A walk through the design of an antibody Fv against a Bacteroidota protein

The target, a gliding motility-associated C-terminal domain-containing protein (possibly a single domain of it): MPNAFSPNGDGLNDIFRIPPDVAVILQEFAVYDRSGTKIFSTNNPEIGWDGTYKGSPKPLGTYIYILRGIVENKPVQLKETFYLVR

The starting Fv, with its heavy (VH) and light (VL) variable domains: VH: QVQLQQSGDDLVKPGASVKLSCKASGYTFTIDFMDWIKQRPGQGLEWIGRIFPEDGGAYYNEIFKGKATLTVDISSSTAYIQLSSLSSEDSAVYFCARNSDTYFYLAYWGQGTSVTVSS VL: DIQMTQSPASLSASVGETVTITCRTSGDIDNDLAWYQQKQGKSPQLLVYNADNLADGVPSRFSGSGSVTQYTLKISSLQPEDFGNYYCQHVFQVPATFGGGTKVEIK

The predicted pose of the binder on its target:
Amino acid sequence: MPNAFSPNGDGLNDIFRIPPDVAVILQEFAVYDRSGTKIFSTNNPEIGWDGTYKGSPKPLGTYIYILRGIVENKPVQLKETFYLVR
Amino acid sequence: QVQLQQSGDDLVKPGASVKLSCKASGYTFTIDFMDWIKQRPGQGLEWIGRIFPEDGGAYYNEIFKGKATLTVDISSSTAYIQLSSLSSEDSAVYFCARNSDTYFYLAYWGQGTSVTVSS
Amino acid sequence: DIQMTQSPASLSASVGETVTITCRTSGDIDNDLAWYQQKQGKSPQLLVYNADNLADGVPSRFSGSGSVTQYTLKISSLQPEDFGNYYCQHVFQVPATFGGGTKVEIK
């Protein structure tokens, strides 16, 4: 997973997502803000987070993702930080 | 081996303040929230708030704003809760709890600290 | 705030019986629900996370289910060590509130 993304509408790195060349059977890909609120969740590996919650852009800074599933035929459970920049 | 060791029980007078500690070991203290939970005698669990140790940012249940203050000391891997203006309603067991390695569910709990506010 | 309504508040059961505890939420919590067991005088222990996943070391007679706003903890074939209090909690947003609890007593 990347450790940063820039949802500024320029068509580059606007979505925080699982890289499309990674073989994954996804159980959950979720994003939390620093308060611990879940602000994005999907079980579809083609869907990513656009940096918004309830229609409003989220502030710059640190966010947390979880990834649960099977990646390259191995079970994976990850919790990592990443950065929203613009 | 994750361990949360809480400070000893306290007997305090009404109107005073108390500061309880929760010393963490067996994991990297800065990367996970530390939650605090209140339980009055014979009652259920009440979520007080959580703190992110990396930056000290704290988030509270609204009913505990002004009552509880959460802090951390990264150098000692210790989280604190300060309770102010104590009354009989504050007599309870206070738990610290750490979320799991992969989620935000409370997988690791301290043993609890009993605070008794004397009449 | 998400309100958590847990039922029943108490129940009595015999060893070997199956019991069910329900937790209803005032809004969709996206399966971000946990169940905890607390024995008298002890700290709570995580039983179920993500609505239906057993925590490490939890016996398979415990199972979680549900979605959206209604969640269930089932304890099949009760054992003497299963008597105590049970709580649900959502971790979907702040505040991460608990249900009111269910006391499971020996009949």
């Amino acid at each position: 997973m990347p450790n940063a993304f820039s949802p500024n509408g320029d068509g580059l790195n606007d979505i925080f997502r699982i890289p499309p060349d990674v073989a994954v059977i996804l159980q959950e890909f979720a994003v939390y803000d620093r308060s611990g609120t879940k602000i994005f969740s999907t079980n579809n590996p083609e869907i990513g987070w656009d940096g918004t919650y309830k229609g409003s852009p989220k502030p710059l800074g640190t966010y947390i993702y979880i990834l649960r599933g099977i990646v390259e035929n191995k079970p994976v459970q990850l919790k990592e930080t990443f950065y929203l920049v613009r | 081996q994750v361990q949360l060791q809480q400070s000893g029980d306290d007997l305090v007078k009404p109107g005073a303040s108390v500061k309880l500690s929760c010393k963490a070991s067996g994991y990297t203290f800065t990367i996970d929230f530390m939650d605090w939970i209140k339980q009055r005698p014979g009652q259920g669990l009440e979520w007080i708030g959580r703190i992110f140790p990396e930056d000290g940012g704290a988030y509270y249940n609204e009913i505990f704003k002004g009552k509880a203050t959460l802090t951390v000391d990264i150098s000692s891997s210790t989280a604190y809760i300060q309770l102010s203006s104590l009354s009989s309603e504050d007599s309870a067991v206070y738990f610290c709890a750490r979320n799991s390695d992969t989620y935000f569910y409370l997988a690791y709990w301290g043993q609890g600290t009993s605070v008794t506010v004397s009449s | 705030d998400i309100q958590m309504t847990q039922s029943p508040a108490s129940l009595s059961a015999s060893v070997g019986e199956t019991v069910t505890i329900t937790c209803r939420t005032s809004g969709d919590i996206d399966n971000d629900l946990a169940w905890y067991q607390q024995k008298q005088g002890k700290s709570p222990q995580l039983l179920v996370y993500n609505a239906d996943n057993l925590a490490d070391g939890v016996p398979s007679r415990f199972s979680g289910s549900g979605s959206v706003t209604q969640y269930t903890l089932k304890i099949s074939s009760l054992q003497p060590e299963d008597f105590g209090n049970y709580y649900c909690q959502h971790v979907f947003q702040v505040p991460a509130t608990f249900g009111g609890g269910t006391k499971v007593e020996i009949k």

The site combined a face of beta strands with a loop running from Arg34 to Lys38. The strands offered a hydrophobic patch at Tyr32, Ile64 and Ile66, along with charged and polar residues including Glu28, Ser41, Thr62, Arg68, Gln77, Lys79 and Thr81. At the start, VH reached the hydrophobic patch, Lys79 and the Arg34 end of the loop, while VL lay along the loop toward Lys38. Residues marked VH or VL belong to the binder and all others to the target, and numbering is sequential along each chain, not by an antibody scheme. All structures and binding outcomes here were computed, and none was measured. A script chose the replacements, making each step on the best design so far.

1. VL Asp32Glu was computed to be flat for binding against the starting design. Both acids packed against Lys38 and formed a salt bridge with it. The longer glutamate avoided the aspartate's close approach to the like-charged Glu28, but that brought no clear benefit, and the aspartate stayed.

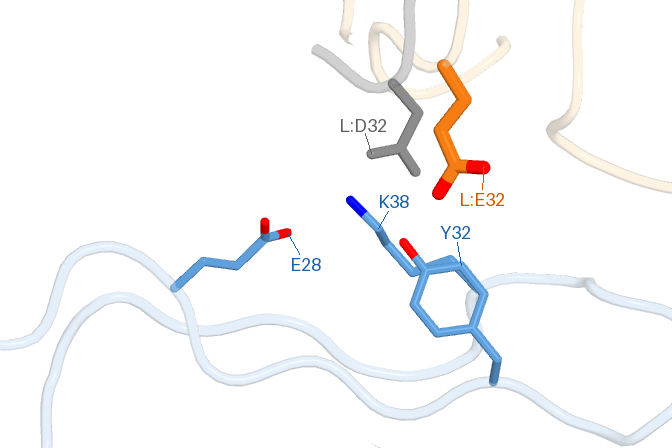
VL Asp32Glu beside Glu28, Tyr32 and Lys38, with the old side chain in gray, the new one in orange and target residues in blue. Only one of the repeated predictions is pictured each time, with dashes for its possible hydrogen bonds; the discussion ignores those that don't recur across predictions.

2. VH Phe33His/Tyr103Phe: predicted binding improved over the starting design. VH Phe33 had rested on Arg34, Ser35, Gly36 and Ile64, whereas histidine, whose ring carries polar nitrogens, hydrogen-bonded to the Arg34 backbone. VH Phe103 lost the tyrosine's contact with Arg68 but kept its backbone hydrogen bond to Lys79. Elsewhere, VL Asp32 gained a hydrogen bond to Tyr32, VL Asn50 settled against Arg68, and VH Thr102 made a backbone hydrogen bond to Gln77. Neither replacement could be credited alone, and both were carried forward.

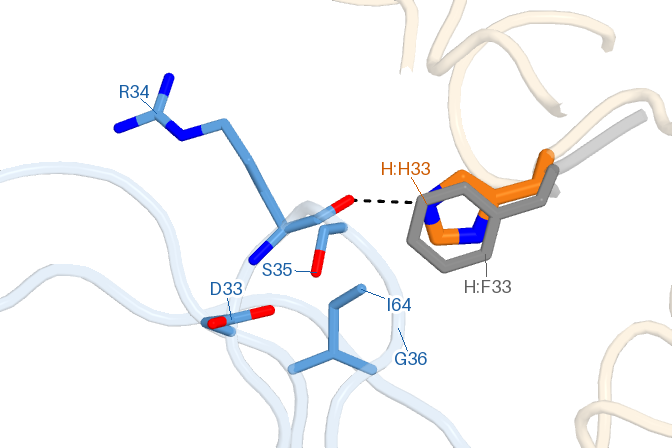
VH Phe33His with the target's Asp33, Arg34, Ser35, Gly36 and Ile64.

3. With VL Asp32Glu, now on the new background, the binder was expected to bind about as tightly as the best design so far. Glutamate preserved the Lys38 salt bridge and the Tyr32 hydrogen bond and packed on both residues, though it too sat near Glu28. The recently gained contacts of VH Thr102 and VL Asn50 lapsed. Either acid seemed to serve, and aspartate was retained.

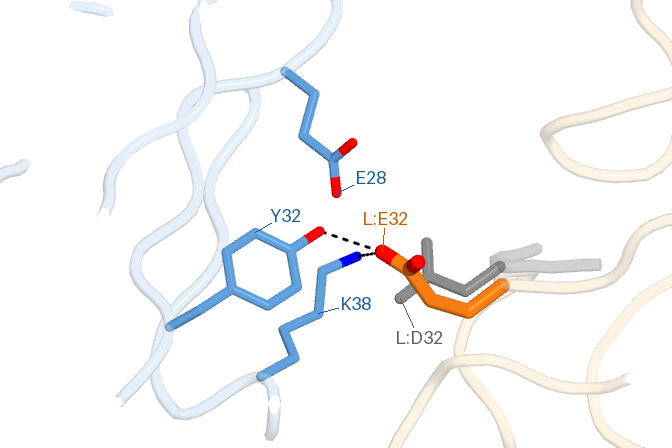
VL Asp32Glu among Glu28, Tyr32 and Lys38.

4. Relative to the best design so far, VH His33Phe with VL Asp32Ala probably bound far worse in the model. Phenylalanine lay against the loop again but could not hydrogen-bond to Arg34. Alanine made no lasting target contact, giving up both the Lys38 salt bridge and the Tyr32 hydrogen bond. New contacts from VH Ile31 to Thr81 and from VL Asp30 to Lys38 apparently did not compensate. Polar anchors had gone from both chains at once, so the loss could not be apportioned, and the pair was dropped.

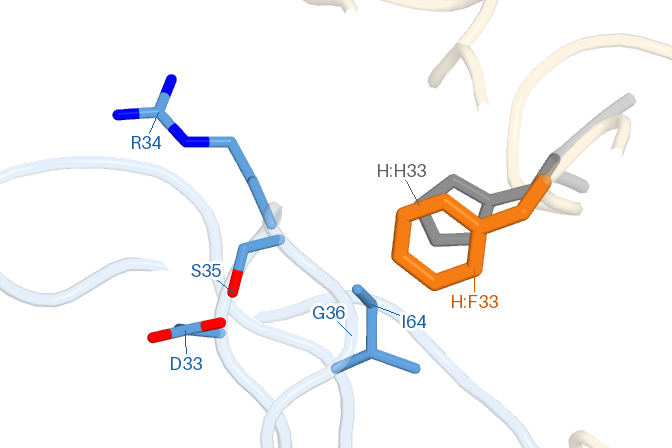
VH His33Phe next to the target's Asp33, Arg34, Ser35, Gly36 and Ile64.

5. After VH Glu54Ile with VL Asp32Arg, the binder showed a loss in predicted affinity. VH Glu54 had only grazed Thr62, and isoleucine packed on Thr81. VL Arg32 merely brushed Thr37 and Lys38, putting a positive charge where an acid had paired with the lysine. The CDR-H3 loop also lost backbone hydrogen bonds to Gln77 and Lys79 and its contact with Ile66. Charge reversal was a plausible cause, though this step did not isolate it. Neither replacement was kept.

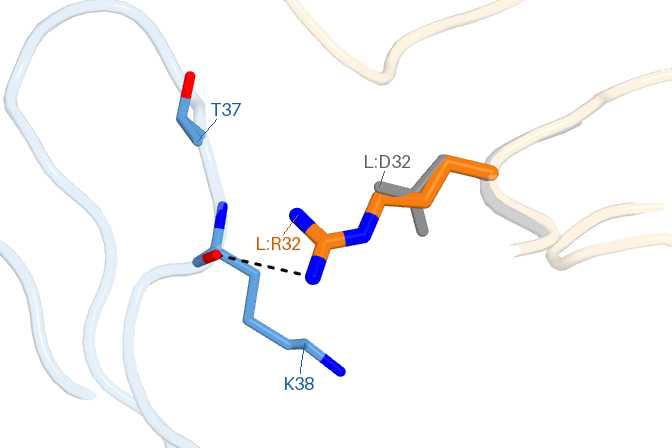
VL Asp32Arg near Thr37 and Lys38, with the old binder laid onto the new pose.

6. VL Phe92Tyr/Val94Ile was computed to be neutral for binding. Either aromatic at VL 92 packed on Lys38 and shared a backbone-to-backbone hydrogen bond with it. Either branched residue at VL 94 touched Ser35 and made a backbone hydrogen bond to Thr37. Such main-chain bonds can survive a conservative side-chain swap, which may explain the tie. The best design so far was unchanged.

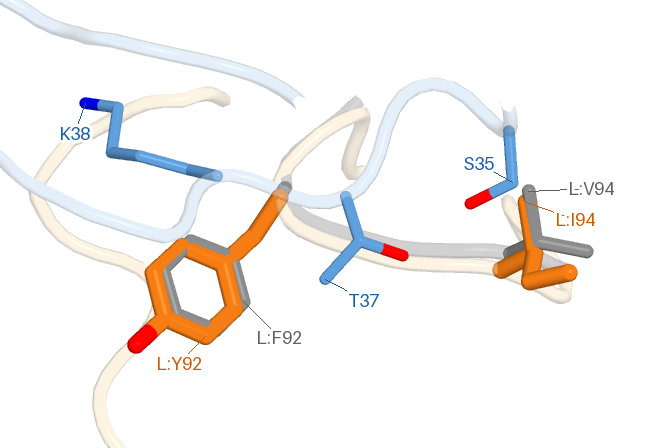
VL Phe92Tyr/Val94Ile along Ser35, Thr37 and Lys38.

7. VL Asp32Ile: modelled binding deteriorated versus the best design so far. Isoleucine could lie against Lys38, but offered neither a salt bridge to it nor a hydrogen bond to Tyr32, and neighbouring VL Asp30 lost its hydrogen bond to Ser41. This replacement came alone, so it tested the position directly. Together with the glutamate, alanine and arginine variants, it suggested that the carboxylate mattered more than simply filling the space. Aspartate remained.

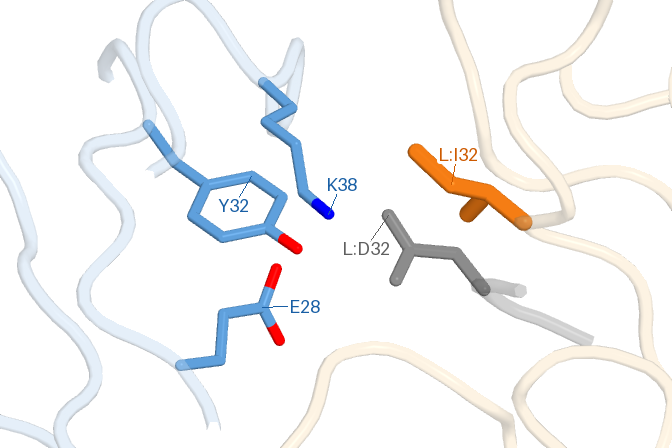
VL Asp32Ile facing Glu28, Tyr32 and Lys38.

8. With VH Phe103Gly, the binder was expected to bind more tightly. The phenylalanine ring had made no steady contact, and the backbone hydrogen bond to Lys79 survived its removal. Next door, VH Phe104 gained packing on Gly36, while VH Thr102 lost its backbone bond to Gln77. Glycine permits backbone angles that other residues resist, so it may have let CDR-H3 settle more comfortably, although the contacts alone did not establish that. This became the best design so far.

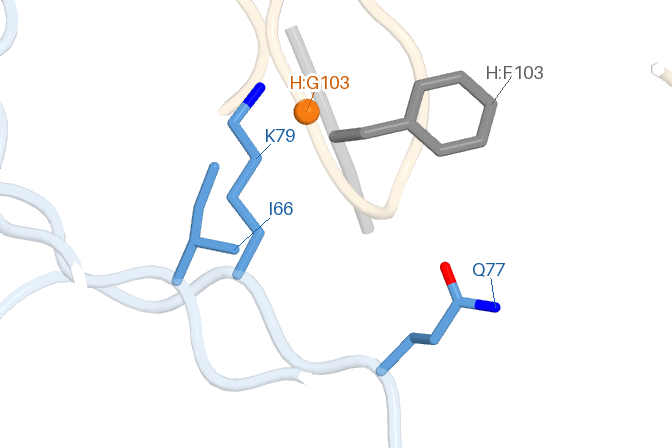
VH Phe103Gly near Ile66, Gln77 and Lys79.

9. Relative to that design, VL Val94Tyr was predicted to bind far worse. Tyrosine packed on Ser35 and Gly36 and hydrogen-bonded to the Arg34 backbone, but the valine's backbone bond to Thr37 disappeared. So did the hydrogen bonds from VH His33 to Arg34, VH Arg50 to Ser35 and VH Ser100 to Lys79. The large ring probably intruded where VH gripped the loop, something the more compact isoleucine had not done. Valine was kept.

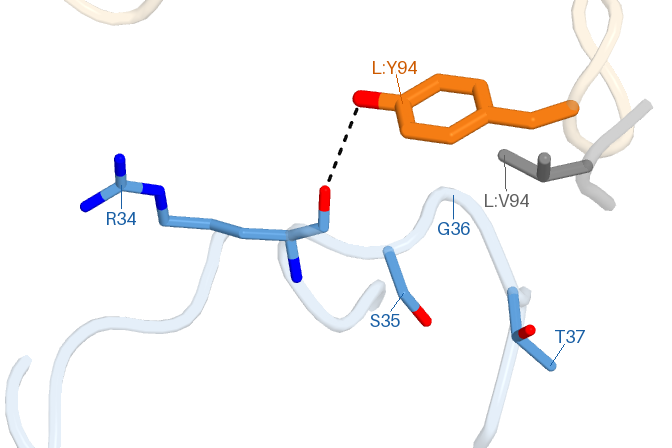
VL Val94Tyr against Arg34, Ser35, Gly36 and Thr37.

10. After VH Asn99Gln, predicted affinity was on a par with the best design so far. The asparagine had by now only a marginal contact with Lys79, and the longer glutamine reached it with a hydrogen bond. Lys79 already had a salt bridge with VH Asp32, so another polar partner may have added little. The replacement was not adopted.

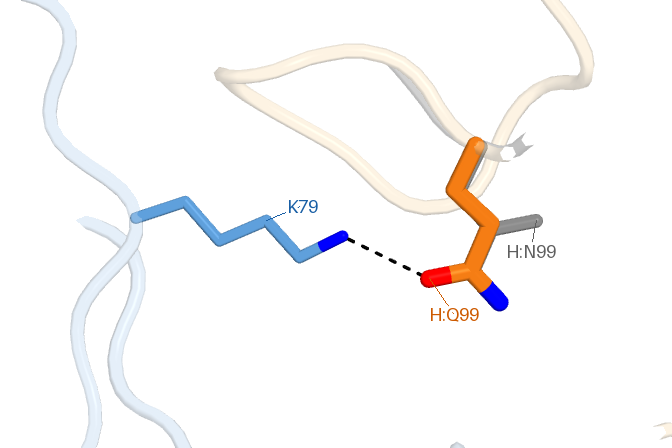
VH Asn99Gln beside Lys79.

11. VH Asp55Thr with VL Val91Ile was computed to be negative for binding. The aspartate had formed a salt bridge with Arg34, which the uncharged threonine scarcely touched. At VL 91, valine and isoleucine alike only skirted Tyr32 and Gly36. The lost salt bridge was the likelier explanation, though the replacements were not tested separately, and both were discarded.

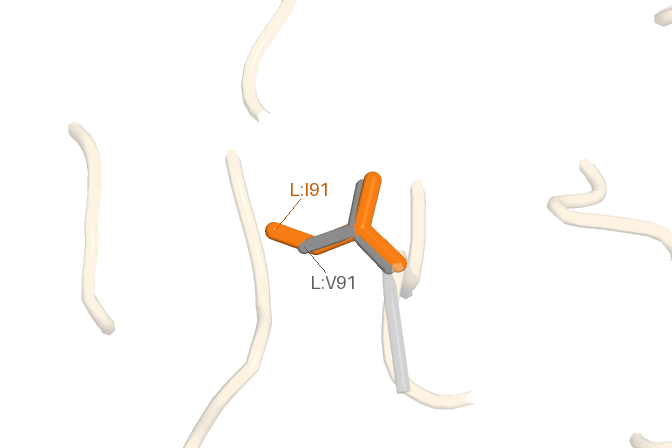
VL Val91Ile, with no target residue close enough to be drawn.

12. VH Phe52Trp with VL Val91Tyr: predicted binding improved over the best design so far. The phenylalanine had packed on Arg34 and Ile64, and the broader indole of tryptophan kept both while extending to Thr62 and Thr81. VL Tyr91, like the valine, hardly touched Tyr32 and Gly36. The contacts pointed to wider coverage of the strand face by tryptophan, but a contribution from the tyrosine could not be excluded. Both were carried forward.

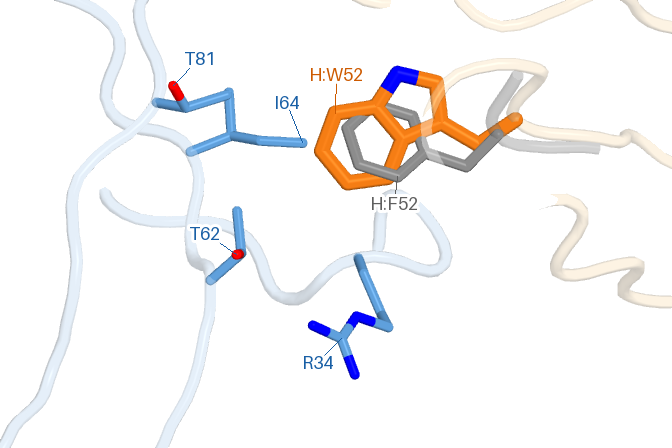
VH Phe52Trp over Arg34, Thr62, Ile64 and Thr81.

13. With VH Gly103Arg, the binder was expected to bind less tightly. Arginine kept the backbone bond to Lys79 and added a salt bridge with Glu28, a hydrogen bond to Tyr32 and packing on Ile66. It also brought its positive charge close to Lys38 and Arg68. Repulsion, along with the loss of glycine's backbone freedom, may have outweighed those attractive contacts. Glycine stayed.

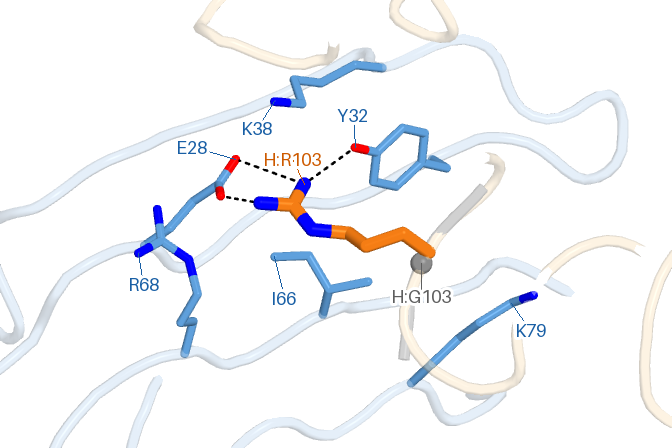
VH Gly103Arg among Glu28, Tyr32, Lys38, Ile66, Arg68 and Lys79.

14. Relative to the best design so far, VH Asn99Asp/Phe104Leu probably bound about the same in the model. Aspartate turned a marginal contact with Lys79 into a salt bridge. Leucine still packed on Tyr32 and Gly36 but lacked the phenylalanine's reach to Ile64, Ile66 and Lys79. VH Gly103 also lost its backbone bond to Lys79, and VH Trp52 its contact with Thr62. A gain may have cancelled a loss, or both may have been small. The pair was not taken forward.

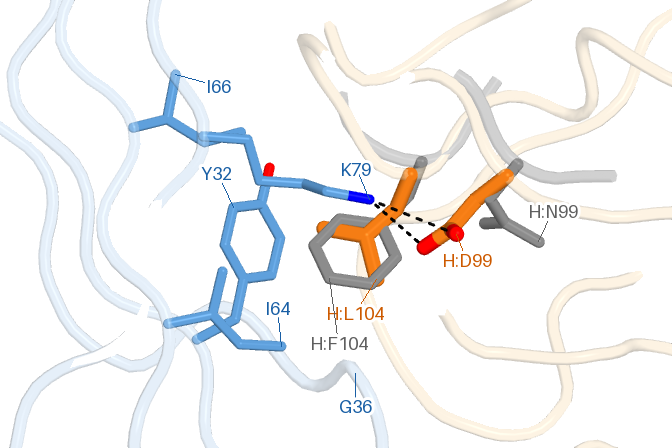
VH Asn99Asp/Phe104Leu with Tyr32, Gly36, Ile64, Ile66 and Lys79.

15. After VH Gly103Phe, the binder showed a drop in computed affinity. This time the ring packed on Ile66, Arg68 and Gln77, the backbone bond to Lys79 persisted, and VH Thr102 gained a hydrogen bond to Gln77. These contacts did not explain the drop. It did agree with steps 8 and 13, suggesting that a bulky residue here carried a cost, perhaps in loop conformation, whether or not it was charged. Glycine was again retained.

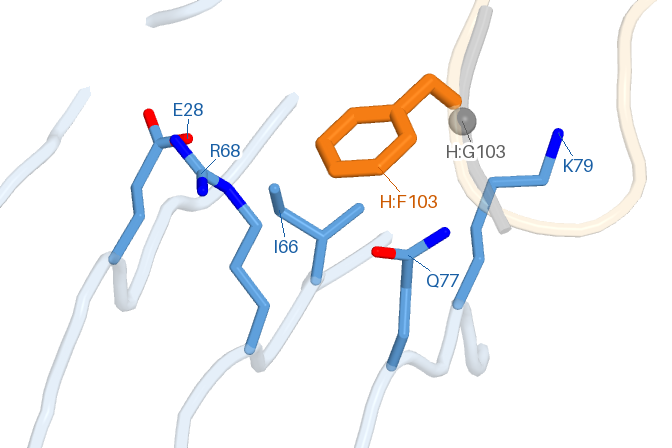
VH Gly103Phe near Glu28, Ile66, Arg68, Gln77 and Lys79.

16. VH Asp32Glu/Phe104Met was computed to leave binding level with the best design so far. Glutamate maintained the salt bridge with Lys79. Methionine packed on Tyr32 and Ile64 but gave up Gly36, Ile66 and Lys79, and VH Trp52 lost its packing on Arg34 and Thr62. As with leucine, a different hydrophobic residue at VH 104 seemed tolerable despite covering less. Neither replacement was kept.

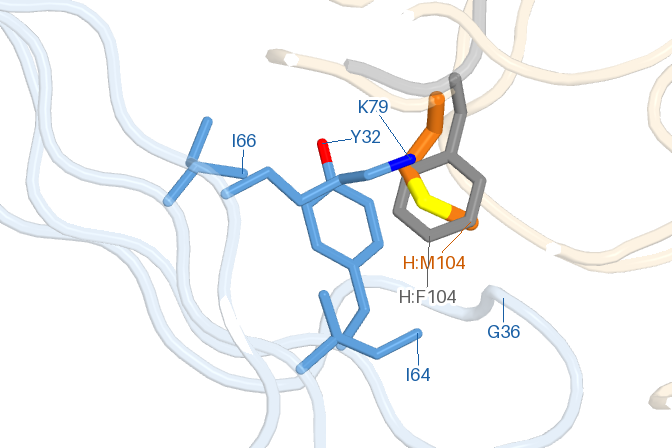
VH Phe104Met with Tyr32, Gly36, Ile64, Ile66 and Lys79.

17. VH Asp32Glu with VL Tyr49Asn: modelled binding held steady. Glutamate again paired with Lys79 as aspartate had. VL Tyr49, a framework residue, had only brushed Gln77, and asparagine made no stable target contact. With the charge pair preserved and only a peripheral contact removed, little seemed to have been at stake. The best design so far stood.

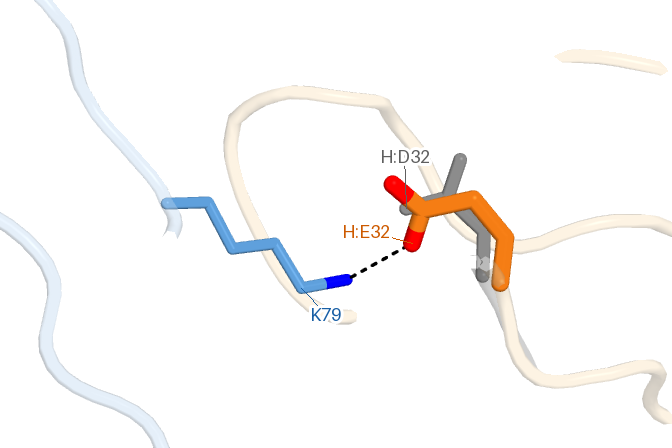
VH Asp32Glu beside Lys79.

18. With VH Tyr59His, the binder was expected to bind about as tightly as before. Tyrosine had packed on Arg34 and Ser35, whereas the smaller histidine reached only Ser35. Arg34 was also engaged by VH His33, Trp52 and Asp55, which may have made the tyrosine's share dispensable. The replacement was left out.

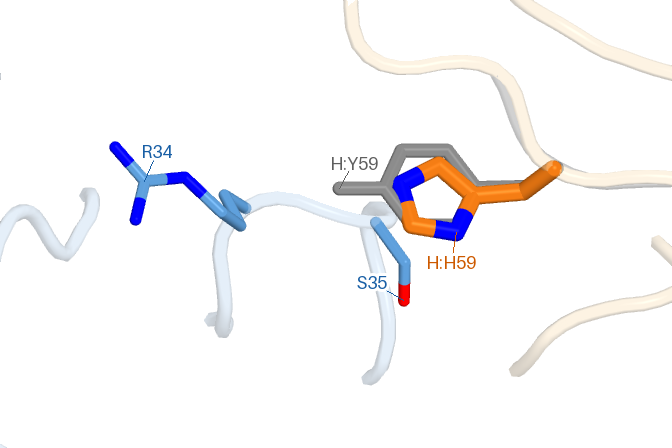
VH Tyr59His next to Arg34 and Ser35.

The best design overall came from step 12. It differed from the start by VH Phe33His/Phe52Trp/Tyr103Gly and VL Val91Tyr, and was predicted to bind far better, through a confidently modelled interface.

Its sequence: VH: QVQLQQSGDDLVKPGASVKLSCKASGYTFTIDHMDWIKQRPGQGLEWIGRIWPEDGGAYYNEIFKGKATLTVDISSSTAYIQLSSLSSEDSAVYFCARNSDTGFYLAYWGQGTSVTVSS VL: DIQMTQSPASLSASVGETVTITCRTSGDIDNDLAWYQQKQGKSPQLLVYNADNLADGVPSRFSGSGSVTQYTLKISSLQPEDFGNYYCQHYFQVPATFGGGTKVEIK

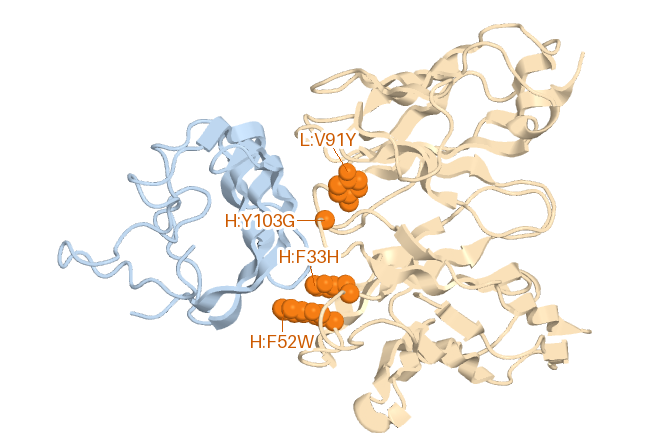
The whole final complex, with the target in pale blue, the binder in pale orange and the side chains that differ from the start as orange spheres.

For this target, the predictions favored acids facing the basic side chains: VL 32 and its neighbour VL Asp30 at Lys38, VH 55 at Arg34, and VH 32 at Lys79. The evidence was clearest at VL 32, where aspartate and glutamate both served and every design lacking an acid fared worse. The target loop was also held through its backbone, by VH His33 and Arg50 and by the main chain of CDR-L3. That arrangement suited a compact branched residue, valine or isoleucine, at VL 94.

On the strand face, the predictions favored a broad aromatic at VH 52, with the caveat that tryptophan arrived together with VL Tyr91. A hydrophobic residue at VH 104 covered Tyr32 and its neighbours, and glycine at VH 103 did best while bonding to Lys79 through the backbone. VH 59, VH 99, VL 49 and VL 92 appeared tolerant of the replacements tried. The changes to avoid were removing or reversing the charge at VL 32, probably removing it at VH 55, placing a large ring at VL 94, and putting a bulky side chain at VH 103, even one that added contacts.